# Substitutions in a minibinder against Spore-associated protein A

The target, Spore-associated protein A: MKLSRRTAATATALAALSLAGTAVATAPASAAAEPGAYNGACGTGYRVQNVLPVKSSQTTDIGMLYVTYSRTDHKHCAVLVRTKPGTRLFMEVTLDTAPTSGAPAKDYGSFKEYAGPVYVDSVTANDPCLQWSGSIDIYYNSEIGYCP

The starting minibinder, 93 residues long: MDKKKLLKDIGAVLKKIFQYVEGLENPSPELKKAVLMLTKAYSGFKNAANSEAILRKALGEVKEKFEELLKVLARIDPEFEEEIEALVEEIFS

Here is the predicted structure of the unmutated complex.
């Protein structure tokens, strides 16, 4: 019925009621965005290919690192999204070739919700893999993928 | 070397350190940075290529970050520092 609106209507859990009052189109009491879901920050045409959790324990995800790809731009993009947005925490997201290019694409700072987007050109078939990493506070994870 | 055993043993120590920091009401930025640098080194060892030279280098980074963390812990909680130091010595002996 309103599949494209589900993601738009999930803006914030607090004031979903008030948004309907000012829009030309009315929205029902819609589902809130899933905490830590991909937020679209990479832009139009970027599709999620990989997800890497940043964990505070074996059972607790505190952030999700999304690696996306655009066929149009021929680029990978990464964002790191907190599962529980809140007070600012130091966050860093990186995306690079593996072995390193020497100049990883990265974004860092004290953020409430997410770090990124960061972009790299798509690697060629015989070139190095991609590597990505994310940190939130004291927690960190990284992964290598797209190896030939 | 036995990468799988080292990952398990170092990971268990890192878990104790996370639980310790999570129990502090207001952990210092210096402590948090030292723990994060150790966590990065651990992840680097986990993802390192299975070459003896590469693994030794990555493990050396882990050991270095443990030493840096232990210096910070010695100033704030000598009892916890001694507990962690004993575990680290057992792993790297």
């Amino acid at each position: 019925m309103k599949l494209s609106r589900r993601t738009a209507a999930t803006a914030t859990a607090l004031a979903a009621l008030s948004l309907a009052g000012t829009a030309v189109a009315t929205a029902p009491a819609s589902a809130a965005a899933e905490p830590g879901a991909y937020n679209g920050a990479c832009g139009t045409g970027y599709r999620v290919q990989n997800v890497l959790p940043v964990k505070s324990s074996q059972t607790t995800d505190i952030g999700m690192l999304y690696v996306t790809y655009s066929r149009t731009d021929h680029k990978h993009c990464a964002v790191l999204v907190r599962t529980k947005p809140g007070t600012r925490l130091f966050m860093e997201v990186t995306l690079d070739t593996a072995p390193t290019s020497g100049a990883p694409a990265k974004d860092y700072g004290s953020f409430k919700e997410y770090a990124g987007p960061v972009y790299v050109d798509s690697v060629t078939a015989n070139d190095p893999c991609l590597q990505w990493s994310g940190s939130i506070d004291i927690y960190y994870n990284s992964e290598i993928g797209y190896c030939p | 070397m036995d990468k799988k055993k080292l990952l398990k043993d170092i990971g268990a120590v890192l878990k104790k350190i996370f639980q310790y920091v999570e129990g502090l009401e207001n952990p210092s930025p210096e402590l948090k940075k030292a723990v994060l640098m150790l966590t990065k080194a651990y992840s680097g060892f986990k993802n390192a290529a299975n070459s003896e030279a590469i693994l030794r280098k990555a493990l050396g980074e882990v050991k270095e970050k443990f030493e840096e963390l232990l210096k910070v812990l010695a100033r704030i909680d000598p009892e916890f520092e001694e507990e962690i130091e004993a575990l680290v010595e057992e792993i790297f002996s």

The site on the target consisted of strand residues F90, E92, S135 and Y139 through E143, together with loop residues D137 and I138. From helix 1 of the binder, F18 lay against target I138 and Y139, V21 touched I138, and E22 hydrogen-bonded to Y139.

From binder helix 2, K32, V35 and L36 also gathered around target I138, with L36 reaching F90 and K32 forming a salt bridge to D137. Binder T39, K40 and S43 rested on target Y140. Each had a polar partner as well: the I138 backbone for T39, E92 for K40, and S142 for S43. Farther along, binder K46 and N47 hydrogen-bonded to target N141 and S142, respectively.

All structures were computer models, and the effects on binding were predicted from them rather than measured. Each trial made one or more substitutions in the best design so far, called the incumbent, and was judged against it.

## The nonpolar surface around target I138

In trial 1, the binder substitution L36W was strongly disfavored by the calculation. Leucine had rested against target F90 and I138, whereas the tryptophan variant could not be placed reliably on the target. The large indole ring may have been too bulky for this spot, although there were no dependable new contacts to confirm that.

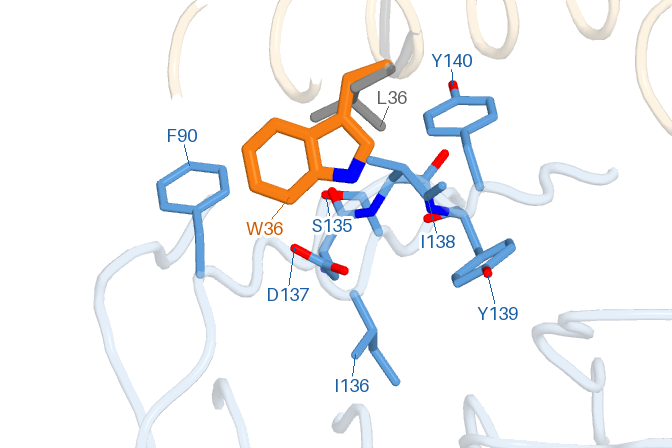
L36W near target F90, I138 and Y140, with the variant laid onto the earlier design's pose, the old side chain in gray, the new one in orange and target residues in blue. The close-ups each come from a single predicted structure, whose polar contacts are dashed; the discussion ignores those that don't recur across predictions.

Trial 2 tested L36Y, and the predicted effect was strongly negative. The binding arrangement again became uncertain. Tyrosine replaces a compact, branched hydrocarbon with a rigid ring and a polar tip, which plausibly suited the surface of target F90 and I138 less well.

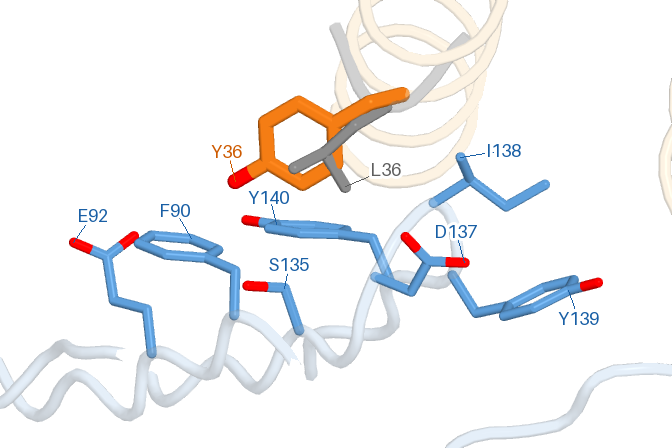
L36Y and the surrounding target residues, including F90, E92, I138 and Y140.

With F18Y in trial 3, the modelled interface improved. Tyrosine lay against target I138 and Y139 just as phenylalanine had, so the contacts did not explain the gain. Its hydroxyl makes the ring more polar, which can be useful where a side chain remains partly in water. The Y18 design became the incumbent.

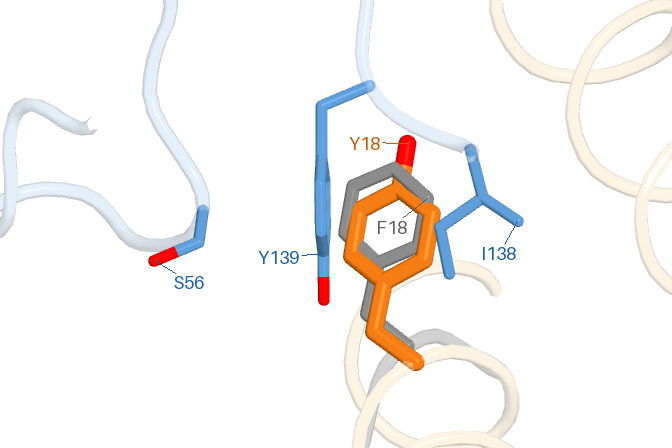
F18Y beside target S56, I138 and Y139.

Y18I, in trial 4, was expected to reduce affinity. Isoleucine kept the contact with target I138 but no longer reached Y139. Elsewhere, binder K32 stopped packing against target D137, and binder T39 lost both its hydrogen bond to the I138 backbone and its contact with Y139. A change on helix 1 thus appeared to alter how helix 2 was seated, and Y18 was retained.

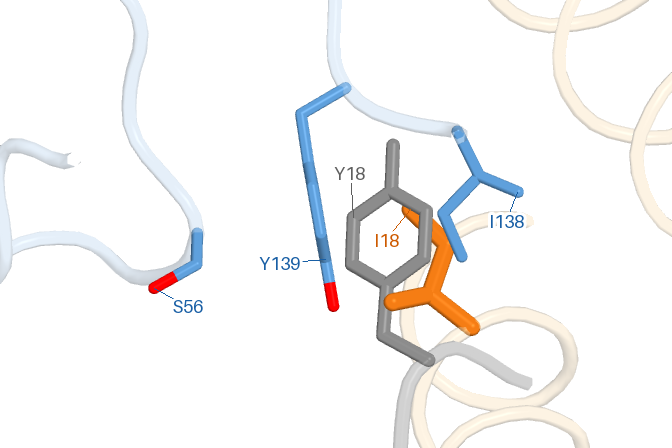
Y18I with target S56, I138 and Y139.

Trial 5 introduced V21I, and the modelled interface deteriorated sharply. Both side chains touched target I138, but with isoleucine present, binder T39 lost contact with target Y139. Isoleucine is only one carbon larger than valine, so the size of the penalty suggested that there was little spare room beside I138.

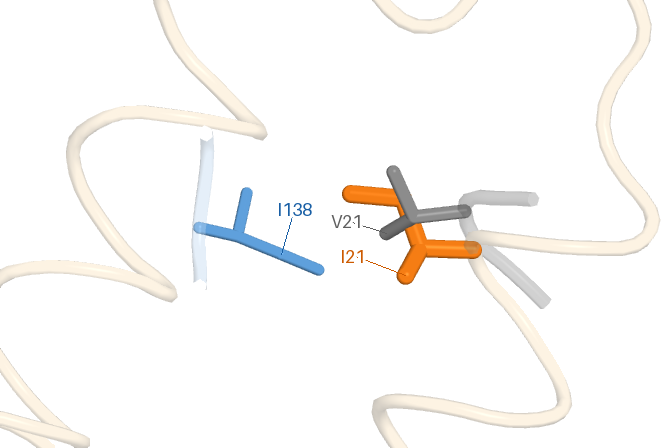
V21I next to target I138.

## Polar contacts along helix 2

The S43L substitution of trial 6 was expected to hurt binding considerably. Serine had touched target Y140 and hydrogen-bonded to S142. Leucine kept only the Y140 contact, and binder T39 no longer met target Y139. Beyond removing a hydroxyl, the longer side chain may have kept the helix from settling against the strand.

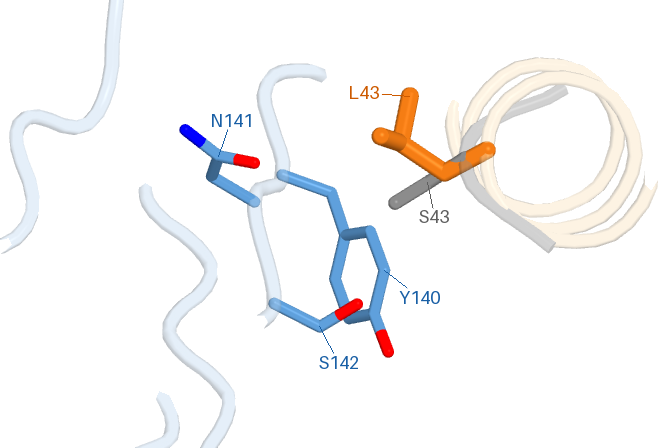
S43L alongside target Y140, N141 and S142.

Trial 7 combined K32E+K40M, a pair that the calculation heavily disfavored. The lysines had formed salt bridges with target D137 and E92. In the variant the binder adopted a different pose, where E32 paired with target R47 and M40 only grazed V51, M64 and Y66. Reversing one charge and removing the other probably spoiled the match to the acidic residues of the site, but the trial could not apportion the damage.

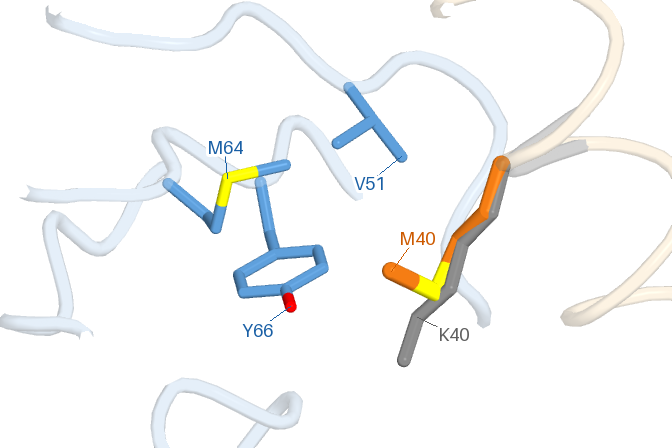
K40M near target V51, M64 and Y66, with the old binder laid onto the new pose.

For K40I+N47T in trial 8, the predicted effect was large and negative. Binder I40 still leaned on target Y140 but could not form a salt bridge with E92. Binder N47 had hydrogen-bonded to the backbone and side chain of target S142, while the shorter threonine made no lasting contact with the target. Either loss, or both, could have accounted for the result.

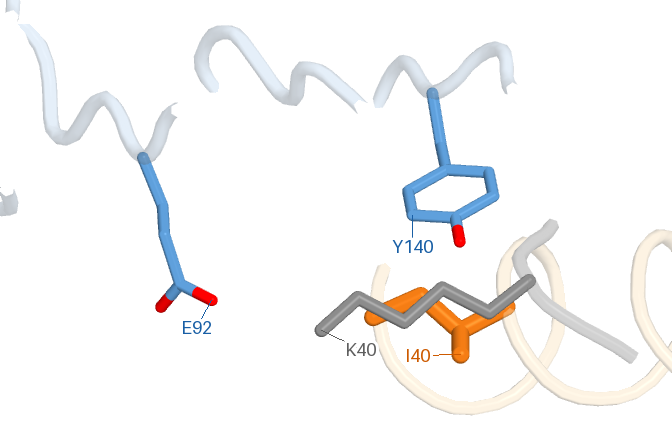
K40I with target E92 and Y140.

## The contacts facing target I138, Y139 and Y140

In trial 9, Y18R was disfavored by the calculation. Arginine still lay against target I138 and Y139, yet binder K32 lost its packing against D137, and binder T39 lost its hydrogen bond to the I138 backbone and its contact with Y139. The same losses had accompanied Y18I. Reaching Y139 from position 18 was apparently not enough when the neighboring contacts were disturbed.

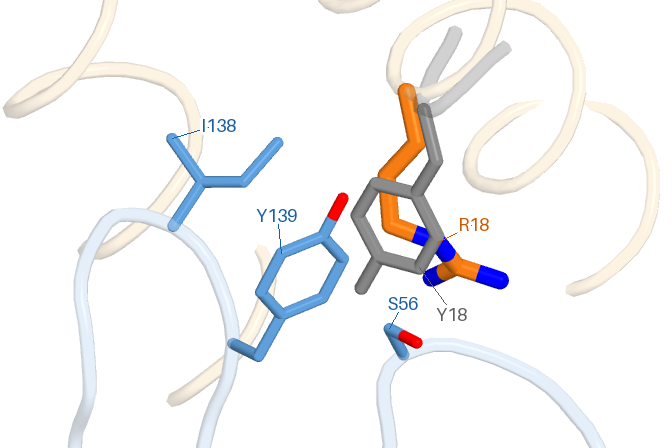
Y18R beside target S56, I138 and Y139.

Trial 10, V35A, left predicted binding essentially unchanged. Alanine still touched target I138, which suggested that the extra methyl groups of valine contributed little on balance. With no advantage to the smaller residue, the incumbent kept V35.

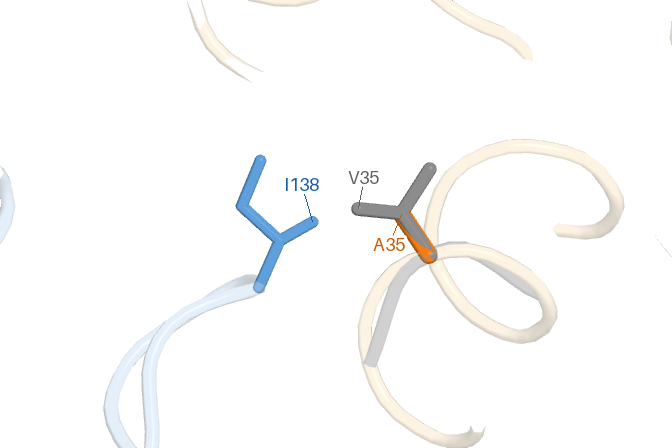
V35A facing target I138.

K40L, tested in trial 11, was expected to reduce affinity greatly. Lysine had paired with target E92 while lying against Y140, and the leucine variant gave no trustworthy bound arrangement. Lysine can do both jobs because its hydrocarbon stem ends in a positive charge. Leucine offers only the hydrocarbon, so this single substitution supported the idea that the charge mattered here.

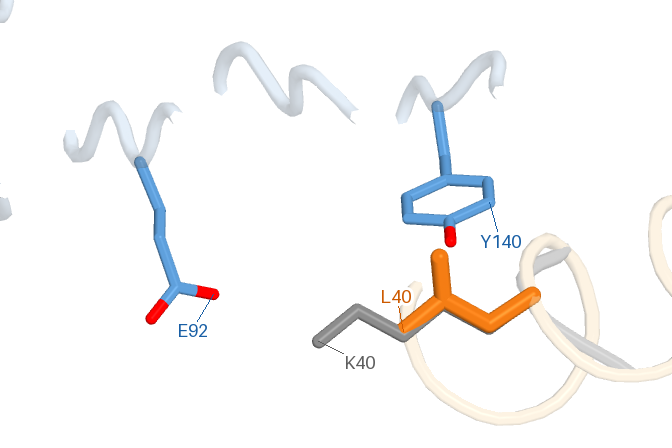
K40L near target E92 and Y140, with the variant laid onto the earlier design's pose.

Trial 12 brought in K15N+Y18Q, which together were expected to enhance affinity. Glutamine preserved the contacts of tyrosine with target I138 and Y139, so an aromatic ring was not required for them. Binder position 15 had no persistent contact with the target as either lysine or asparagine. The contacts offered no clear reason for the gain, and neither substitution was tested alone. Both were carried forward in the new incumbent.

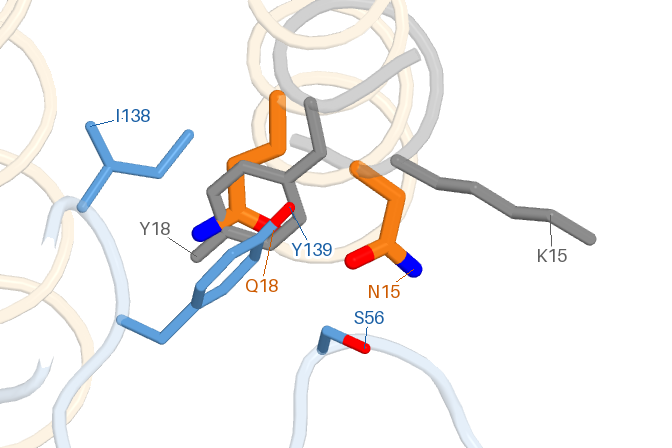
K15N+Y18Q, with target S56, I138 and Y139 drawn.

## Helix 2 from the target loop to the strand

With L36W+T39M in trial 13, the modelled interface deteriorated badly. In the incumbent, L36 touched target F90, S135 and I138. Tryptophan stayed against F90 and I138 and hydrogen-bonded to S135. Methionine, however, merely brushed I138 and Y140, where threonine had bonded to the I138 backbone and packed against Y139 and Y140.

The changes spread along the interface. Binder S43 and K46 gained hydrogen bonds to the target S142 backbone and N141, while binder Q18 left I138 and the salt bridge from K40 to target E92 broke. The new hydrogen bonds evidently did not make up for the losses, though neither substitution could be blamed individually.

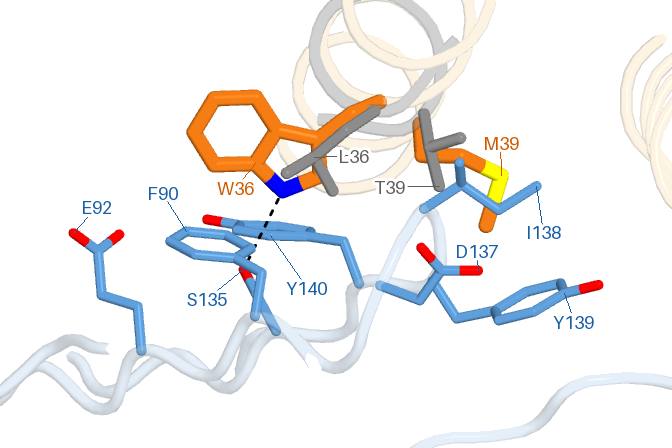
L36W+T39M among target residues including F90, E92, S135, I138 and Y140.

The pair K32Y+L36K, in trial 14, had a strongly negative predicted effect. No reliable placement of the binder emerged. Tyrosine at position 32 removed the charge that had paired with target D137, and lysine at position 36 put a charge where leucine had met the nonpolar F90 and I138. Each was a plausible cause, and preserving the net charge of the binder did not preserve the interface.

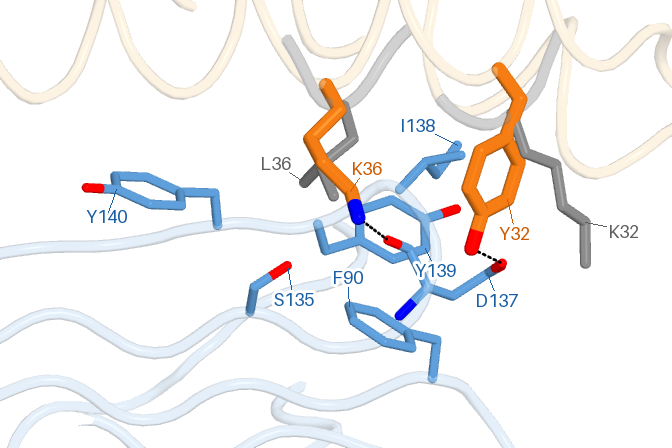
K32Y+L36K near target F90, S135, D137 and I138.

Trial 15 tested L36F, which was expected to hurt binding substantially. Phenylalanine kept target S135 and I138 but exchanged F90 for Y140. Binder T39 lost its hydrogen bond to the I138 backbone and K40 its salt bridge to E92, while S43 and K46 gained the same bonds as in trial 13. All three aromatic residues tried at position 36 had now fared poorly, implying that the shape of leucine mattered as well as its hydrophobicity.

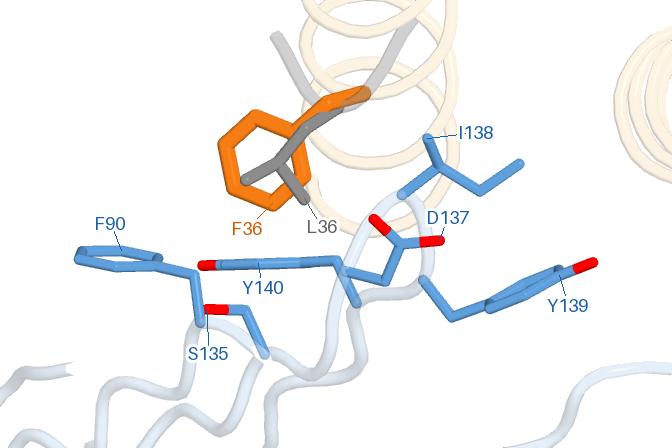
L36F beside target F90, S135, I138 and Y140.

In trial 16, T39Y was disfavored by a wide margin in the calculation. The model could not settle on how this variant bound. Threonine had fitted against target Y139 and Y140 while hydrogen-bonding to the I138 backbone. Tyrosine also carries a hydroxyl, but holds it at the far end of a large ring, probably too far out to serve the same role.

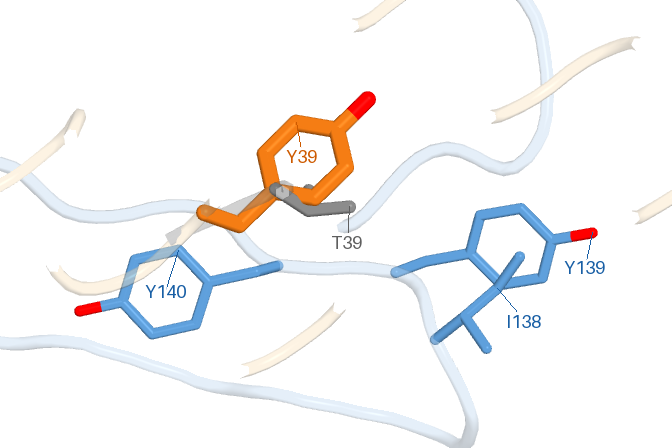
T39Y with target I138, Y139 and Y140.

V35I, the substitution in trial 17, was expected to reduce affinity markedly. Isoleucine still touched target I138, but binder L36 lost F90 and binder T39 lost Y139. Binder E22 also ceased to sit close to the like-charged target D137, which did not rescue the design. Since alanine had been tolerated here, position 35 seemed to have an upper limit on size.

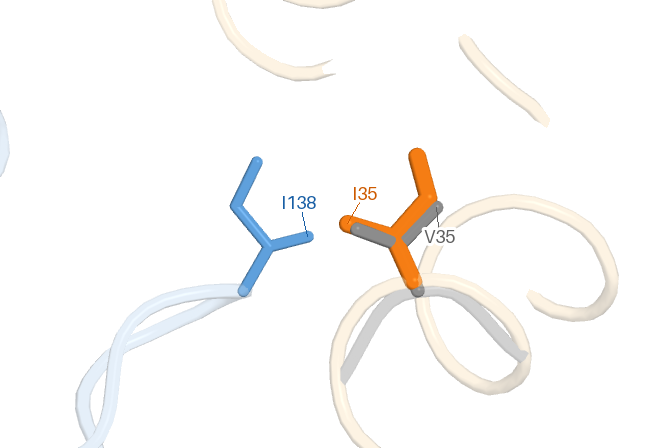
V35I next to target I138.

Trial 18 made the substitution S43V, and the predicted effect was positive. Valine gave up the hydrogen bond to target S142, kept Y140 and added packing against N141. That bond was therefore dispensable, and the poor showing of leucine more likely reflected its length or shape. A compact, branched side chain may have added nonpolar contact without displacing the helix. This variant became the incumbent.

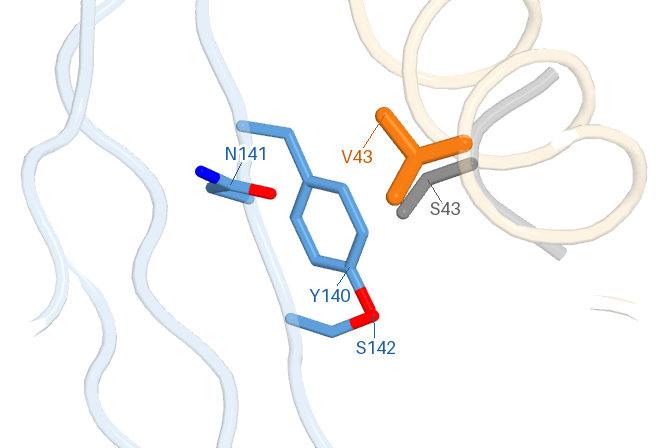
S43V alongside target Y140, N141 and S142.

## The interface as a whole

The best design overall carried K15N+F18Q+S43V relative to the starting sequence. The calculation strongly favored it over the start, and its interface was predicted with confidence.

Its sequence: MDKKKLLKDIGAVLNKIQQYVEGLENPSPELKKAVLMLTKAYVGFKNAANSEAILRKALGEVKEKFEELLKVLARIDPEFEEEIEALVEEIFS

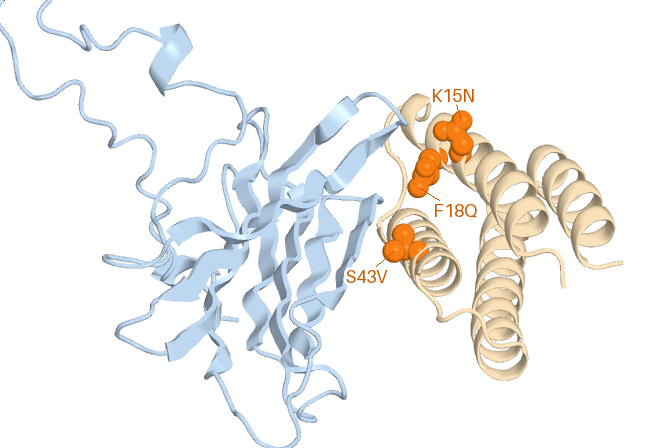
The whole final complex, with the target in pale blue, the binder in pale orange and the side chains that differ from the start as orange spheres.

Against this target, the predictions favored a close fit of modest aliphatic side chains around target I138: valine at binder position 21, valine or alanine at 35, and leucine at 36, where it also reached target F90. They favored threonine at binder position 39, bonded to the I138 backbone, and lysines at 32 and 40, opposite target D137 and E92. The evidence was more direct for K40, since K32 was only changed in pairs.

Along the strand, the preferred design had a compact valine at binder position 43 against target Y140 and N141, and it retained hydrogen bonds from binder N47 to S142 and from binder E22 to Y139. At binder position 18, the predictions favored a neutral polar side chain able to touch both I138 and Y139, either tyrosine or, in company with N15, glutamine.

The changes to avoid, by these predictions, were aromatic rings at binder positions 36 and 39, isoleucine at 21 or 35, leucine at 43, isoleucine or arginine at 18, and loss of the positive charges facing the acidic residues of the target. Around target I138, even one added carbon could carry a large predicted cost.